# Shaping a minibinder against fly CG14806

The starting design is a 75-residue minibinder whose long first helix lies along the target, CG14806, a mitochondrial APOPT family protein from flies. A loop and a second helix add further contacts.

Target sequence: MLLIRNGTFRSRNMLRLYSHKEMQKTQSYNEKPNPELIKQDYIGPPDKDSNLRPYVRCIPDNETALAKMLRNKRVEVEAWNQDFWAKHNKRFYDEKEDFIKIHHQAGSTDISADEMSVFYKHFLDKNRKIHALYNLSWYIKNFELLILAFRVALQKLLKRRKL

Starting sequence: NKEIKEILEEVAKQLEETLDQQEDQFDIQKEYEEYAKKGNKDDKKEEEFFFFFPYNFMSITKIILEILLRIARKL

In silico complex, binder last:
Amino acid sequence: MLLIRNGTFRSRNMLRLYSHKEMQKTQSYNEKPNPELIKQDYIGPPDKDSNLRPYVRCIPDNETALAKMLRNKRVEVEAWNQDFWAKHNKRFYDEKEDFIKIHHQAGSTDISADEMSVFYKHFLDKNRKIHALYNLSWYIKNFELLILAFRVALQKLLKRRKL
Amino acid sequence: NKEIKEILEEVAKQLEETLDQQEDQFDIQKEYEEYAKKGNKDDKKEEEFFFFFPYNFMSITKIILEILLRIARKL
Repeated sequence: MLLIRNGTFRSRNMLRLYSHKEMQKTQSYNEKPNPELIKQDYIGPPDKDSNLRPYVRCIPDNETALAKMLRNKRVEVEAWNQDFWAKHNKRFYDEKEDFIKIHHQAGSTDISADEMSVFYKHFLDKNRKIHALYNLSWYIKNFELLILAFRVALQKLLKRRKL
Repeated sequence: NKEIKEILEEVAKQLEETLDQQEDQFDIQKEYEEYAKKGNKDDKKEEEFFFFFPYNFMSITKIILEILLRIARKL
């Protein structure tokens, strides 16, 4: 258990810092920019419903058909992910709150870990198929994005060499 | 060499966006980690937790990204 959290957390922080210094083109925003006016992609604060940070994708001048496919696919996957987590998070927290209210003891909102484990197990069992289908969809969609990103990068280099 | 480096960097950027989006969705995972710590006697619970969150994909993605960035630095 600690092994999983420690490895993931450490690697995430290092990769994010490295990328920001060398390849970062995405800027943060507090107010959503006009997509037609921006020259680079922007990322916003976490959405209160999904906890996902929304992107605003710029539309570059002289965009190839392939680059447009990648941009459209990114927007599509982001919308799908936002919709899934917004709905799933709401259901999770609503059910958790209801469970706590039903099992509330004598004026306290605190509930024991053993009592809470019943809720978590029930929620996992009830949503097992949905979680598996989400994971599969996530893998497939992100593999498609990776292939498109590679194809766009290759196209860009081949056009530069021939000019 | 410089051309390969540029391709690797663009692919790495896509992987980083994937990881960032995965990290954003982990609020529920924090709750499940607490569940796993507090007295479940069944190994099945850890497998269900692992399966529910895309941990394998996240770990694989992180490893691939680190390999790509190391190769890009050498070029």

Near the binder's N-terminus, Ile7 and Val11 rest against the target's Phe150. Farther along, acidic side chains meet target arginines, and the binder's Tyr35 and Phe57 lie against aromatic rings. Every structure and verdict here is a computer prediction, not a laboratory measurement. Each mutant is made from and compared with the incumbent, the best design so far.

## 1. Binder positions 17 and 57

Is glutamate 17 to aspartate, with phenylalanine 57 to glutamine, an upgrade? Yes, a predicted upgrade, and this mutant becomes the incumbent.

The shorter Asp17 keeps a salt bridge to the target's Arg57, loses the one to Arg74 and escapes the like charge of Asp41. Gln57 gives up phenylalanine's contact with the target's Trp138 but hydrogen-bonds to the backbone of Asn135. Less repulsion or the new bond may help, though the binder also shifts, and neither mutation can be credited alone.

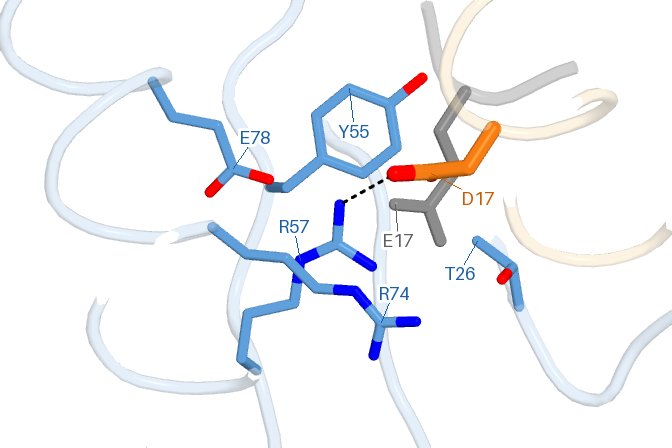
Glutamate 17 to aspartate, with the old side chain gray, the new one orange, and target residues including Arg57, Arg74 and Glu78 blue. The close-ups each come from a single predicted structure, whose polar contacts are dashed; the description keeps to bonds found in a majority of the models.

## 2. Binder position 24

How would aspartate 24 to leucine change engagement with the target? It sharply weakens predicted engagement.

Aspartate forms a salt bridge with the target's Arg53 and a hydrogen bond to its backbone. Leucine can form neither and only grazes Leu52 and Arg53. It seems to offer too little in exchange, and the binder moves.

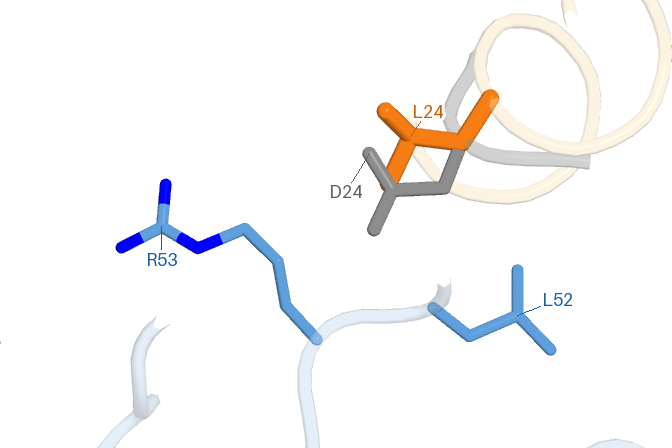
Aspartate 24 to leucine beside the target's Leu52 and Arg53.

## 3. Binder position 35

With tyrosine 35 to leucine, would the binder hold on more firmly? Yes, more firmly in the model, so Leu35 joins Asp17 and Gln57 in the incumbent.

Tyrosine touches the target's Phe92 and Tyr120, leucine only Tyr120. The binder resettles, and its Lys13 and Asp17 gain hydrogen bonds to the target's Thr26 and Tyr55. The smaller hydrophobic side chain may let the whole helix sit better.

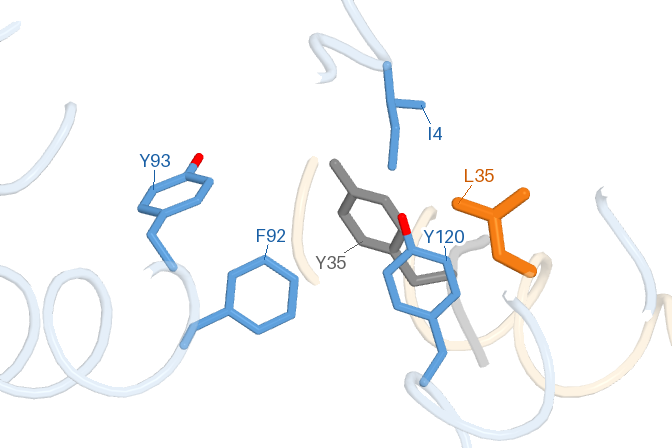
Tyrosine 35 to leucine near the target's Phe92 and Tyr120.

## 4. Binder position 9

Would glutamate 9 to arginine make the binder better? Probably not; the prediction looks unchanged.

Glutamate only brushes the target's Met23, and arginine only brushes Glu22. Reversing a charge this peripheral apparently matters little.

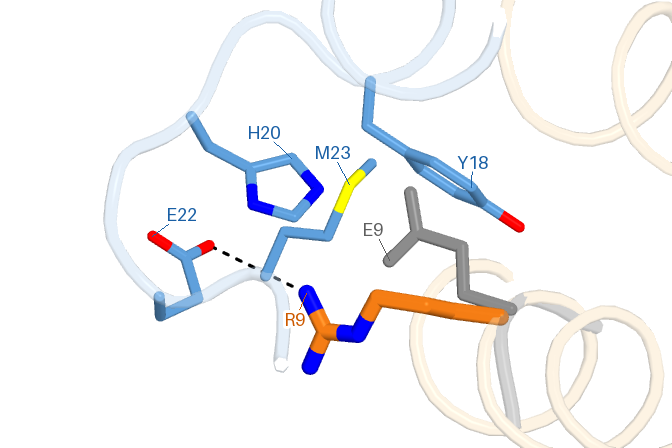
Glutamate 9 to arginine near the target's Glu22 and Met23.

## 5. Binder positions 3 and 21

Is glutamate 3 to alanine, with glutamine 21 to asparagine, an upgrade? No, more of a predicted sidegrade.

Ala3 loses a salt bridge to the target's Arg161 but still touches Leu157. Asn21 loses glutamine's hydrogen bond to the target's Glu78, while keeping the bonding to Arg53's backbone and the contact with Tyr55. Both lost interactions appear dispensable.

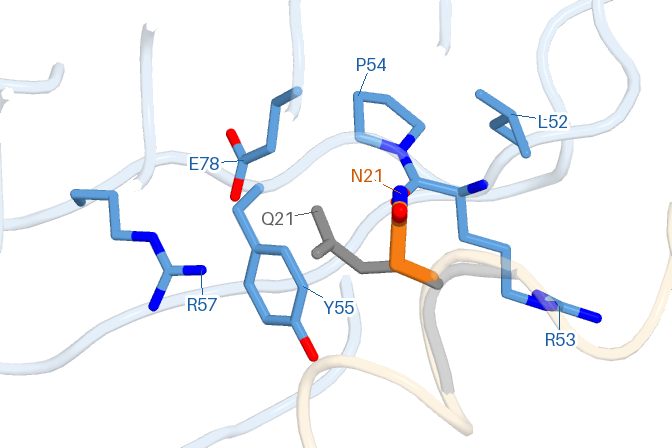
Glutamine 21 to asparagine among the target's Arg53, Tyr55 and Glu78.

## 6. Binder positions 36 and 65

How would alanine 36 to leucine, with leucine 65 to isoleucine, change engagement? It weakens engagement in the model.

Ala36 sits against the target's Tyr120 and Lys121, whereas leucine meets Lys121 and Leu124. The binder shifts, losing hydrogen bonds to the target's Thr26 and Tyr55. Neither residue at position 65 keeps lasting contact, so bulk at 36 is the likelier cause, though it is not tested alone.

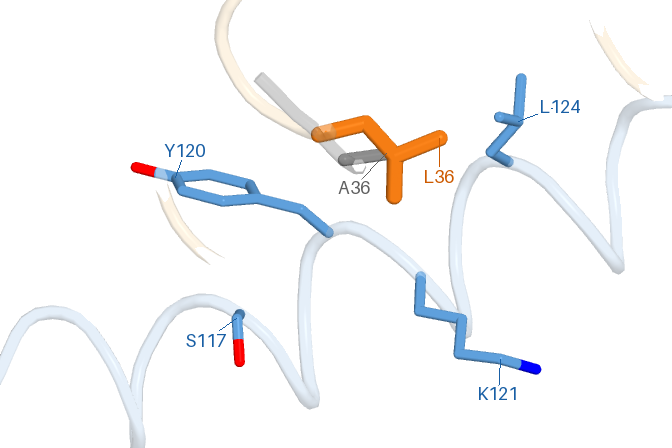
Alanine 36 to leucine beside the target's Tyr120, Lys121 and Leu124.

## 7. Binder positions 24 and 32

With aspartate 24 to tyrosine and tyrosine 32 to phenylalanine, would the binder hold on more firmly? No, it is predicted to hold about as firmly as before.

Tyr24 trades the salt bridge to the target's Arg53 for contact with Pro46 and Asn51. Phe32, lacking a hydroxyl, loses a hydrogen bond to the target's Tyr93 and leaves Tyr120, but stays against Phe92. The new ring at 24 may compensate in a way leucine does not.

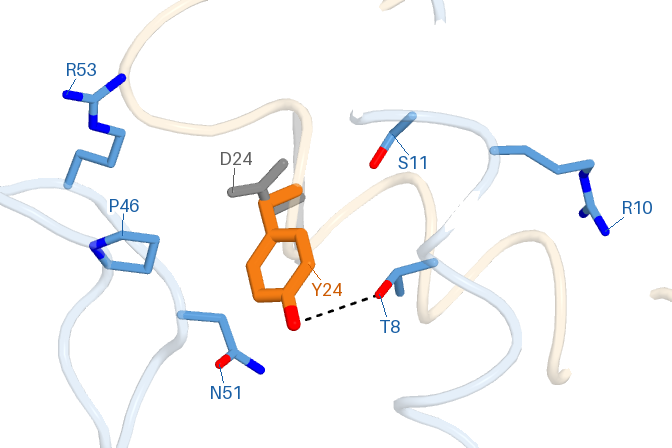
Aspartate 24 to tyrosine near the target's Pro46, Asn51 and Arg53.

## 8. Binder position 52

Would phenylalanine 52 to glycine make the binder better? Probably not; it looks unchanged in the model.

This loop phenylalanine lies against the target's Asn135, Leu136 and Tyr139, while glycine scarcely reaches Asn135. The binder's neighboring Phe51 now meets the target's Ala132, suggesting that the loop can adjust to the loss.

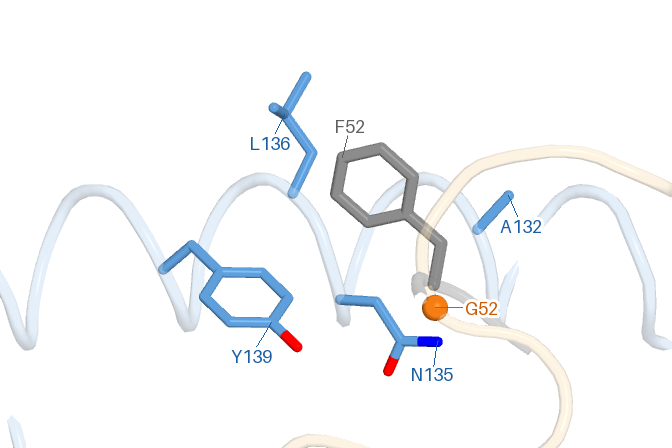
Phenylalanine 52 to glycine beside the target's Asn135, Leu136 and Tyr139.

## 9. Binder position 21

Is glutamine 21 to leucine an upgrade? No, a predicted downgrade.

Leucine touches the target's Tyr55 and Trp138, but the hydrogen bonds to Glu78 and the backbone of Arg53 vanish as the binder shifts. Asparagine also loses Glu78 without apparent cost, so the bonding to Arg53's backbone seems the more important part, and a polar amide preserves it.

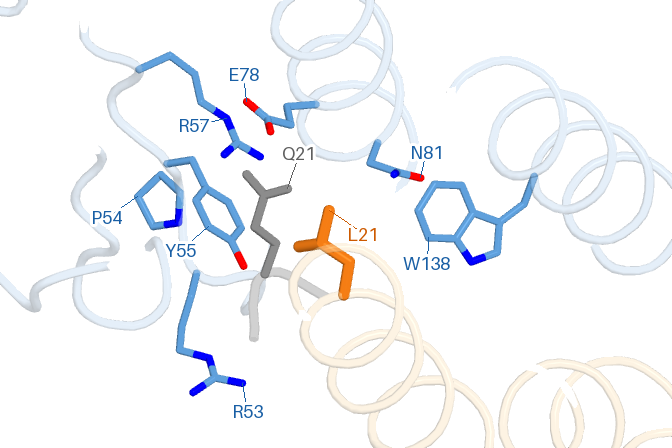
Glutamine 21 to leucine among the target's Arg53, Tyr55, Glu78 and Trp138.

## 10. Binder position 27

How would aspartate 27 to serine change engagement? It leaves predicted engagement unchanged.

Neither side chain stays in touch with the target, so removing the charge probably has little to disturb.

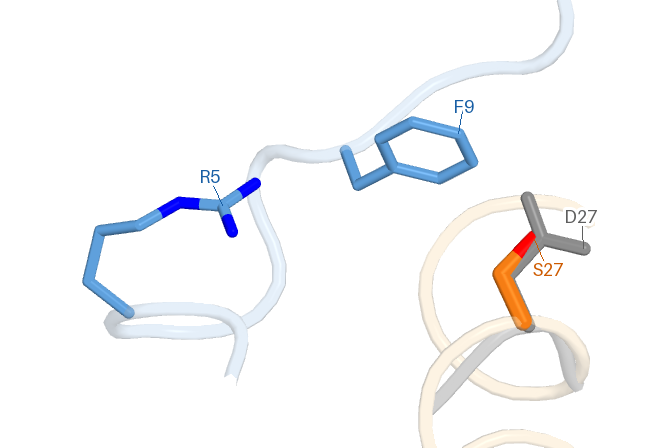
Aspartate 27 to serine, shown with the target's Arg5 and Phe9.

## 11. Binder positions 3 and 20

With glutamate 3 to alanine and aspartate 20 to glutamate, would the binder hold on more firmly? No, the modelled grip is about the same.

Ala3 again gives up the salt bridge to the target's Arg161 at no evident cost. Glu20 rests against the target's Ile43 just as aspartate does, and its extra length finds no new partner.

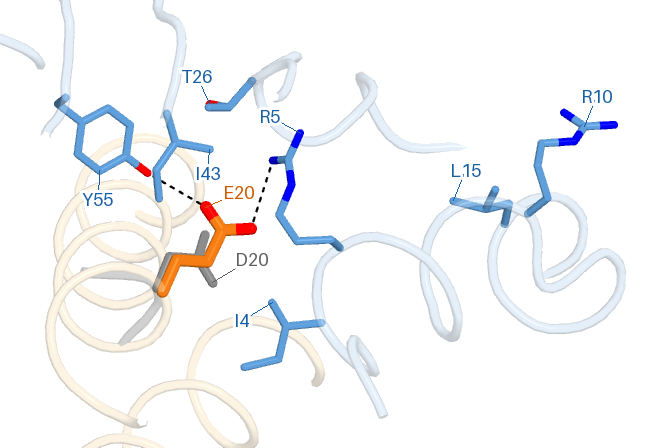
Aspartate 20 to glutamate near the target's Ile43.

## 12. Binder positions 17 and 52

Would aspartate 17 to glutamate, with phenylalanine 52 to tyrosine, make the binder better? Probably not; the prediction looks much the same.

Glu17 regains the salt bridge to the target's Arg74, but loses the hydrogen bond to Tyr55 and approaches the negative Asp41. These effects may cancel. The binder's Tyr52 makes no lasting contact, another sign that the original ring's packing is expendable.

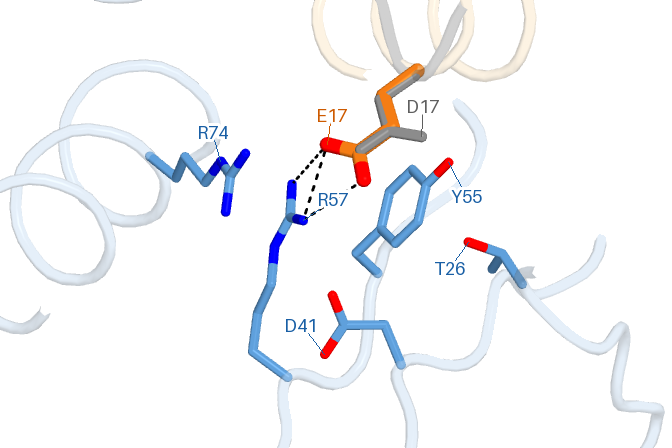
Aspartate 17 to glutamate among the target's Asp41, Tyr55, Arg57 and Arg74.

## 13. Binder position 26

Is phenylalanine 26 to leucine an upgrade? No, the model sees a downgrade.

Phenylalanine nestles among the target's Trp85, Tyr134 and Trp138. Leucine keeps steady contact with none of them, and the binder shifts. This aromatic cluster seems to need the reach and flat face of a ring.

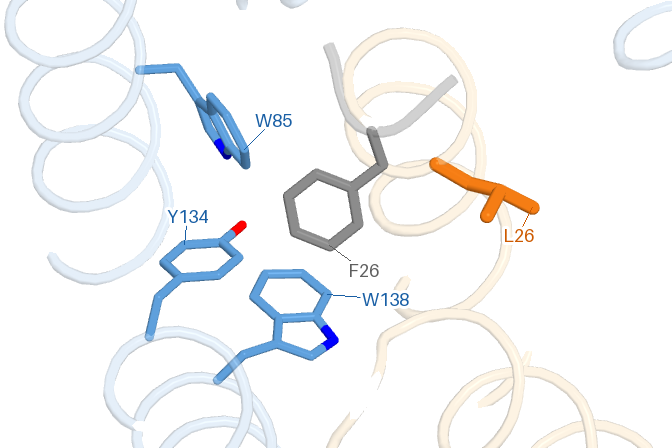
Phenylalanine 26 to leucine beside the target's Trp85, Tyr134 and Trp138.

## 14. Binder positions 14 and 32

How would glutamine 14 to glutamate, with tyrosine 32 to phenylalanine, change engagement? It greatly weakens predicted engagement.

Glu14 turns a hydrogen bond with the target's Arg74 into a salt bridge, but puts a charge against the hydrophobic Leu145, Leu146 and Ala149. Phe32 loses its bond to the target's Tyr93 and adds contact with Phe123 and Leu124, and the binder moves. Since Phe32 is tolerated in mutant 7, the cost of partly burying a charge at 14 is a plausible but unproven explanation.

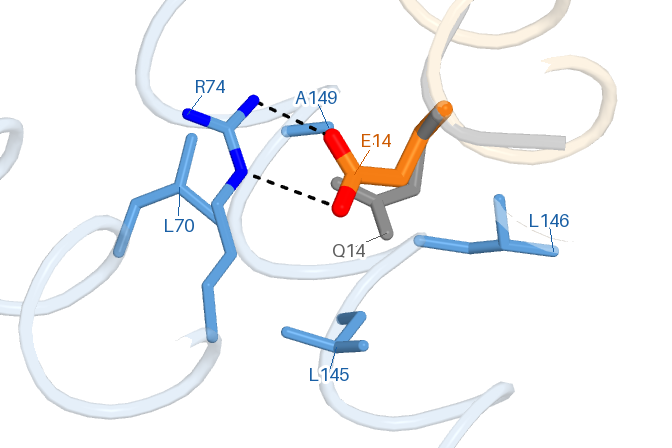
Glutamine 14 to glutamate beside the target's Arg74, Leu145, Leu146 and Ala149.

## 15. Binder positions 3 and 31

With glutamate 3 to aspartate and glutamate 31 to phenylalanine, would the binder hold on more firmly? No, it is predicted to hold far less firmly.

Asp3 keeps the salt bridge to the target's Arg161, and neither residue at 31 makes steady contact. Yet the binder shifts, and its Gln21 loses a hydrogen bond to the backbone of the target's Arg53. Contacts at the mutated positions do not explain this result.

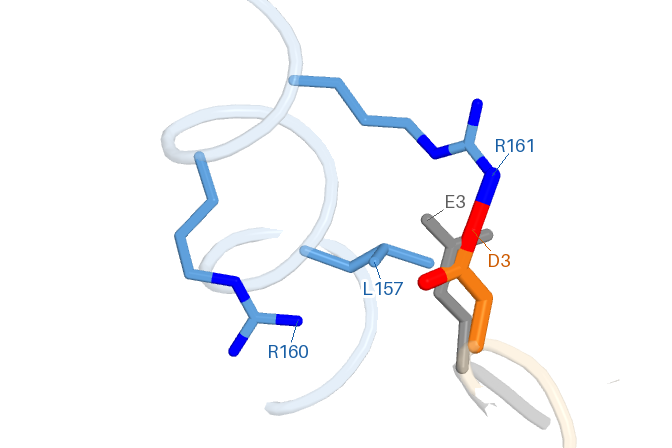
Glutamate 3 to aspartate near the target's Leu157, Arg160 and Arg161.

## 16. Binder position 24

Would aspartate 24 to tyrosine, on its own, make the binder better? Probably not; the prediction looks unchanged.

Tyrosine again exchanges the salt bridge to the target's Arg53 for contact with Pro46 and Asn51. Position 24 therefore need not be charged, apparently provided its side chain finds other partners.

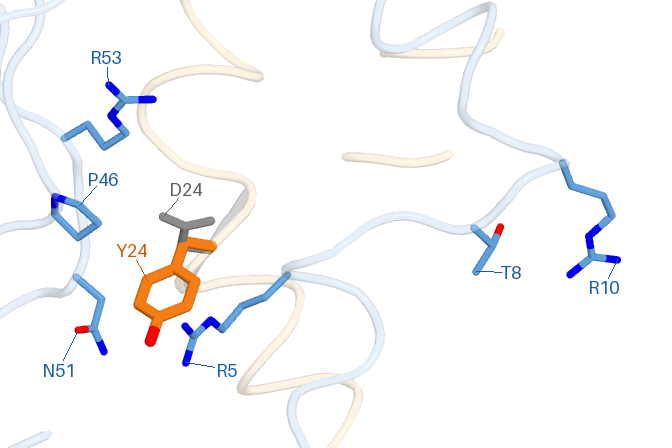
Aspartate 24 to tyrosine, shown with the target's Pro46, Asn51 and Arg53.

## What the target wants

The best design is mutant 3, carrying glutamate 17 to aspartate, tyrosine 35 to leucine and phenylalanine 57 to glutamine. It is predicted to bind far better than the starting design, with a confidently modelled interface.

Final sequence: NKEIKEILEEVAKQLEDTLDQQEDQFDIQKEYEELAKKGNKDDKKEEEFFFFFPYNQMSITKIILEILLRIARKL

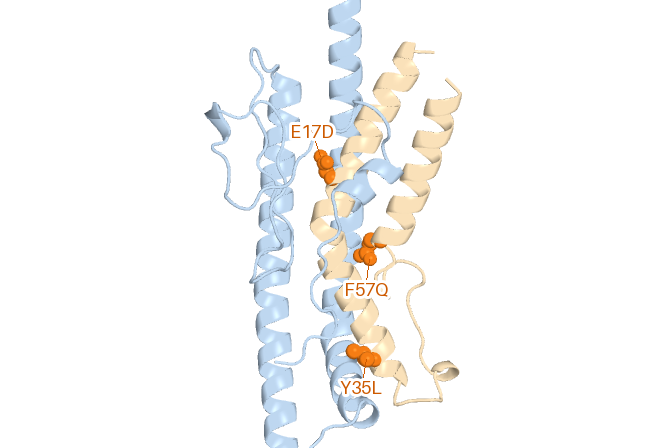
The final complex, with the target pale blue, the binder pale orange and side chains that differ from the start as orange spheres.

The predictions favor a long helix with an aromatic ring at 26 for the target's tryptophan-rich cluster, and an amide at 21 that preserves bonding to the target's Arg53 backbone. Binder position 24 suits either aspartate, which pairs with that arginine, or tyrosine, which reaches other residues. Near the target's Tyr120, leucine is favored over tyrosine at 35.

Paired mutations give weaker support to a neutral glutamine at 14, a small alanine at 36, and Asp17 together with Gln57, although glutamate also seems acceptable at 17. The binder's hydrophobic Ile7, Val11 and Leu15 cover the target's nonpolar stretch around Leu146 and Phe150 but remain untested. Positions 9, 20, 27 and 52 tolerate the mutations tried, as does 3 with alanine.

The predictions argue against leucine at 21, 24 or 26, against combining Asp3 with Phe31, and, more tentatively, against charge at 14 or bulk at 36.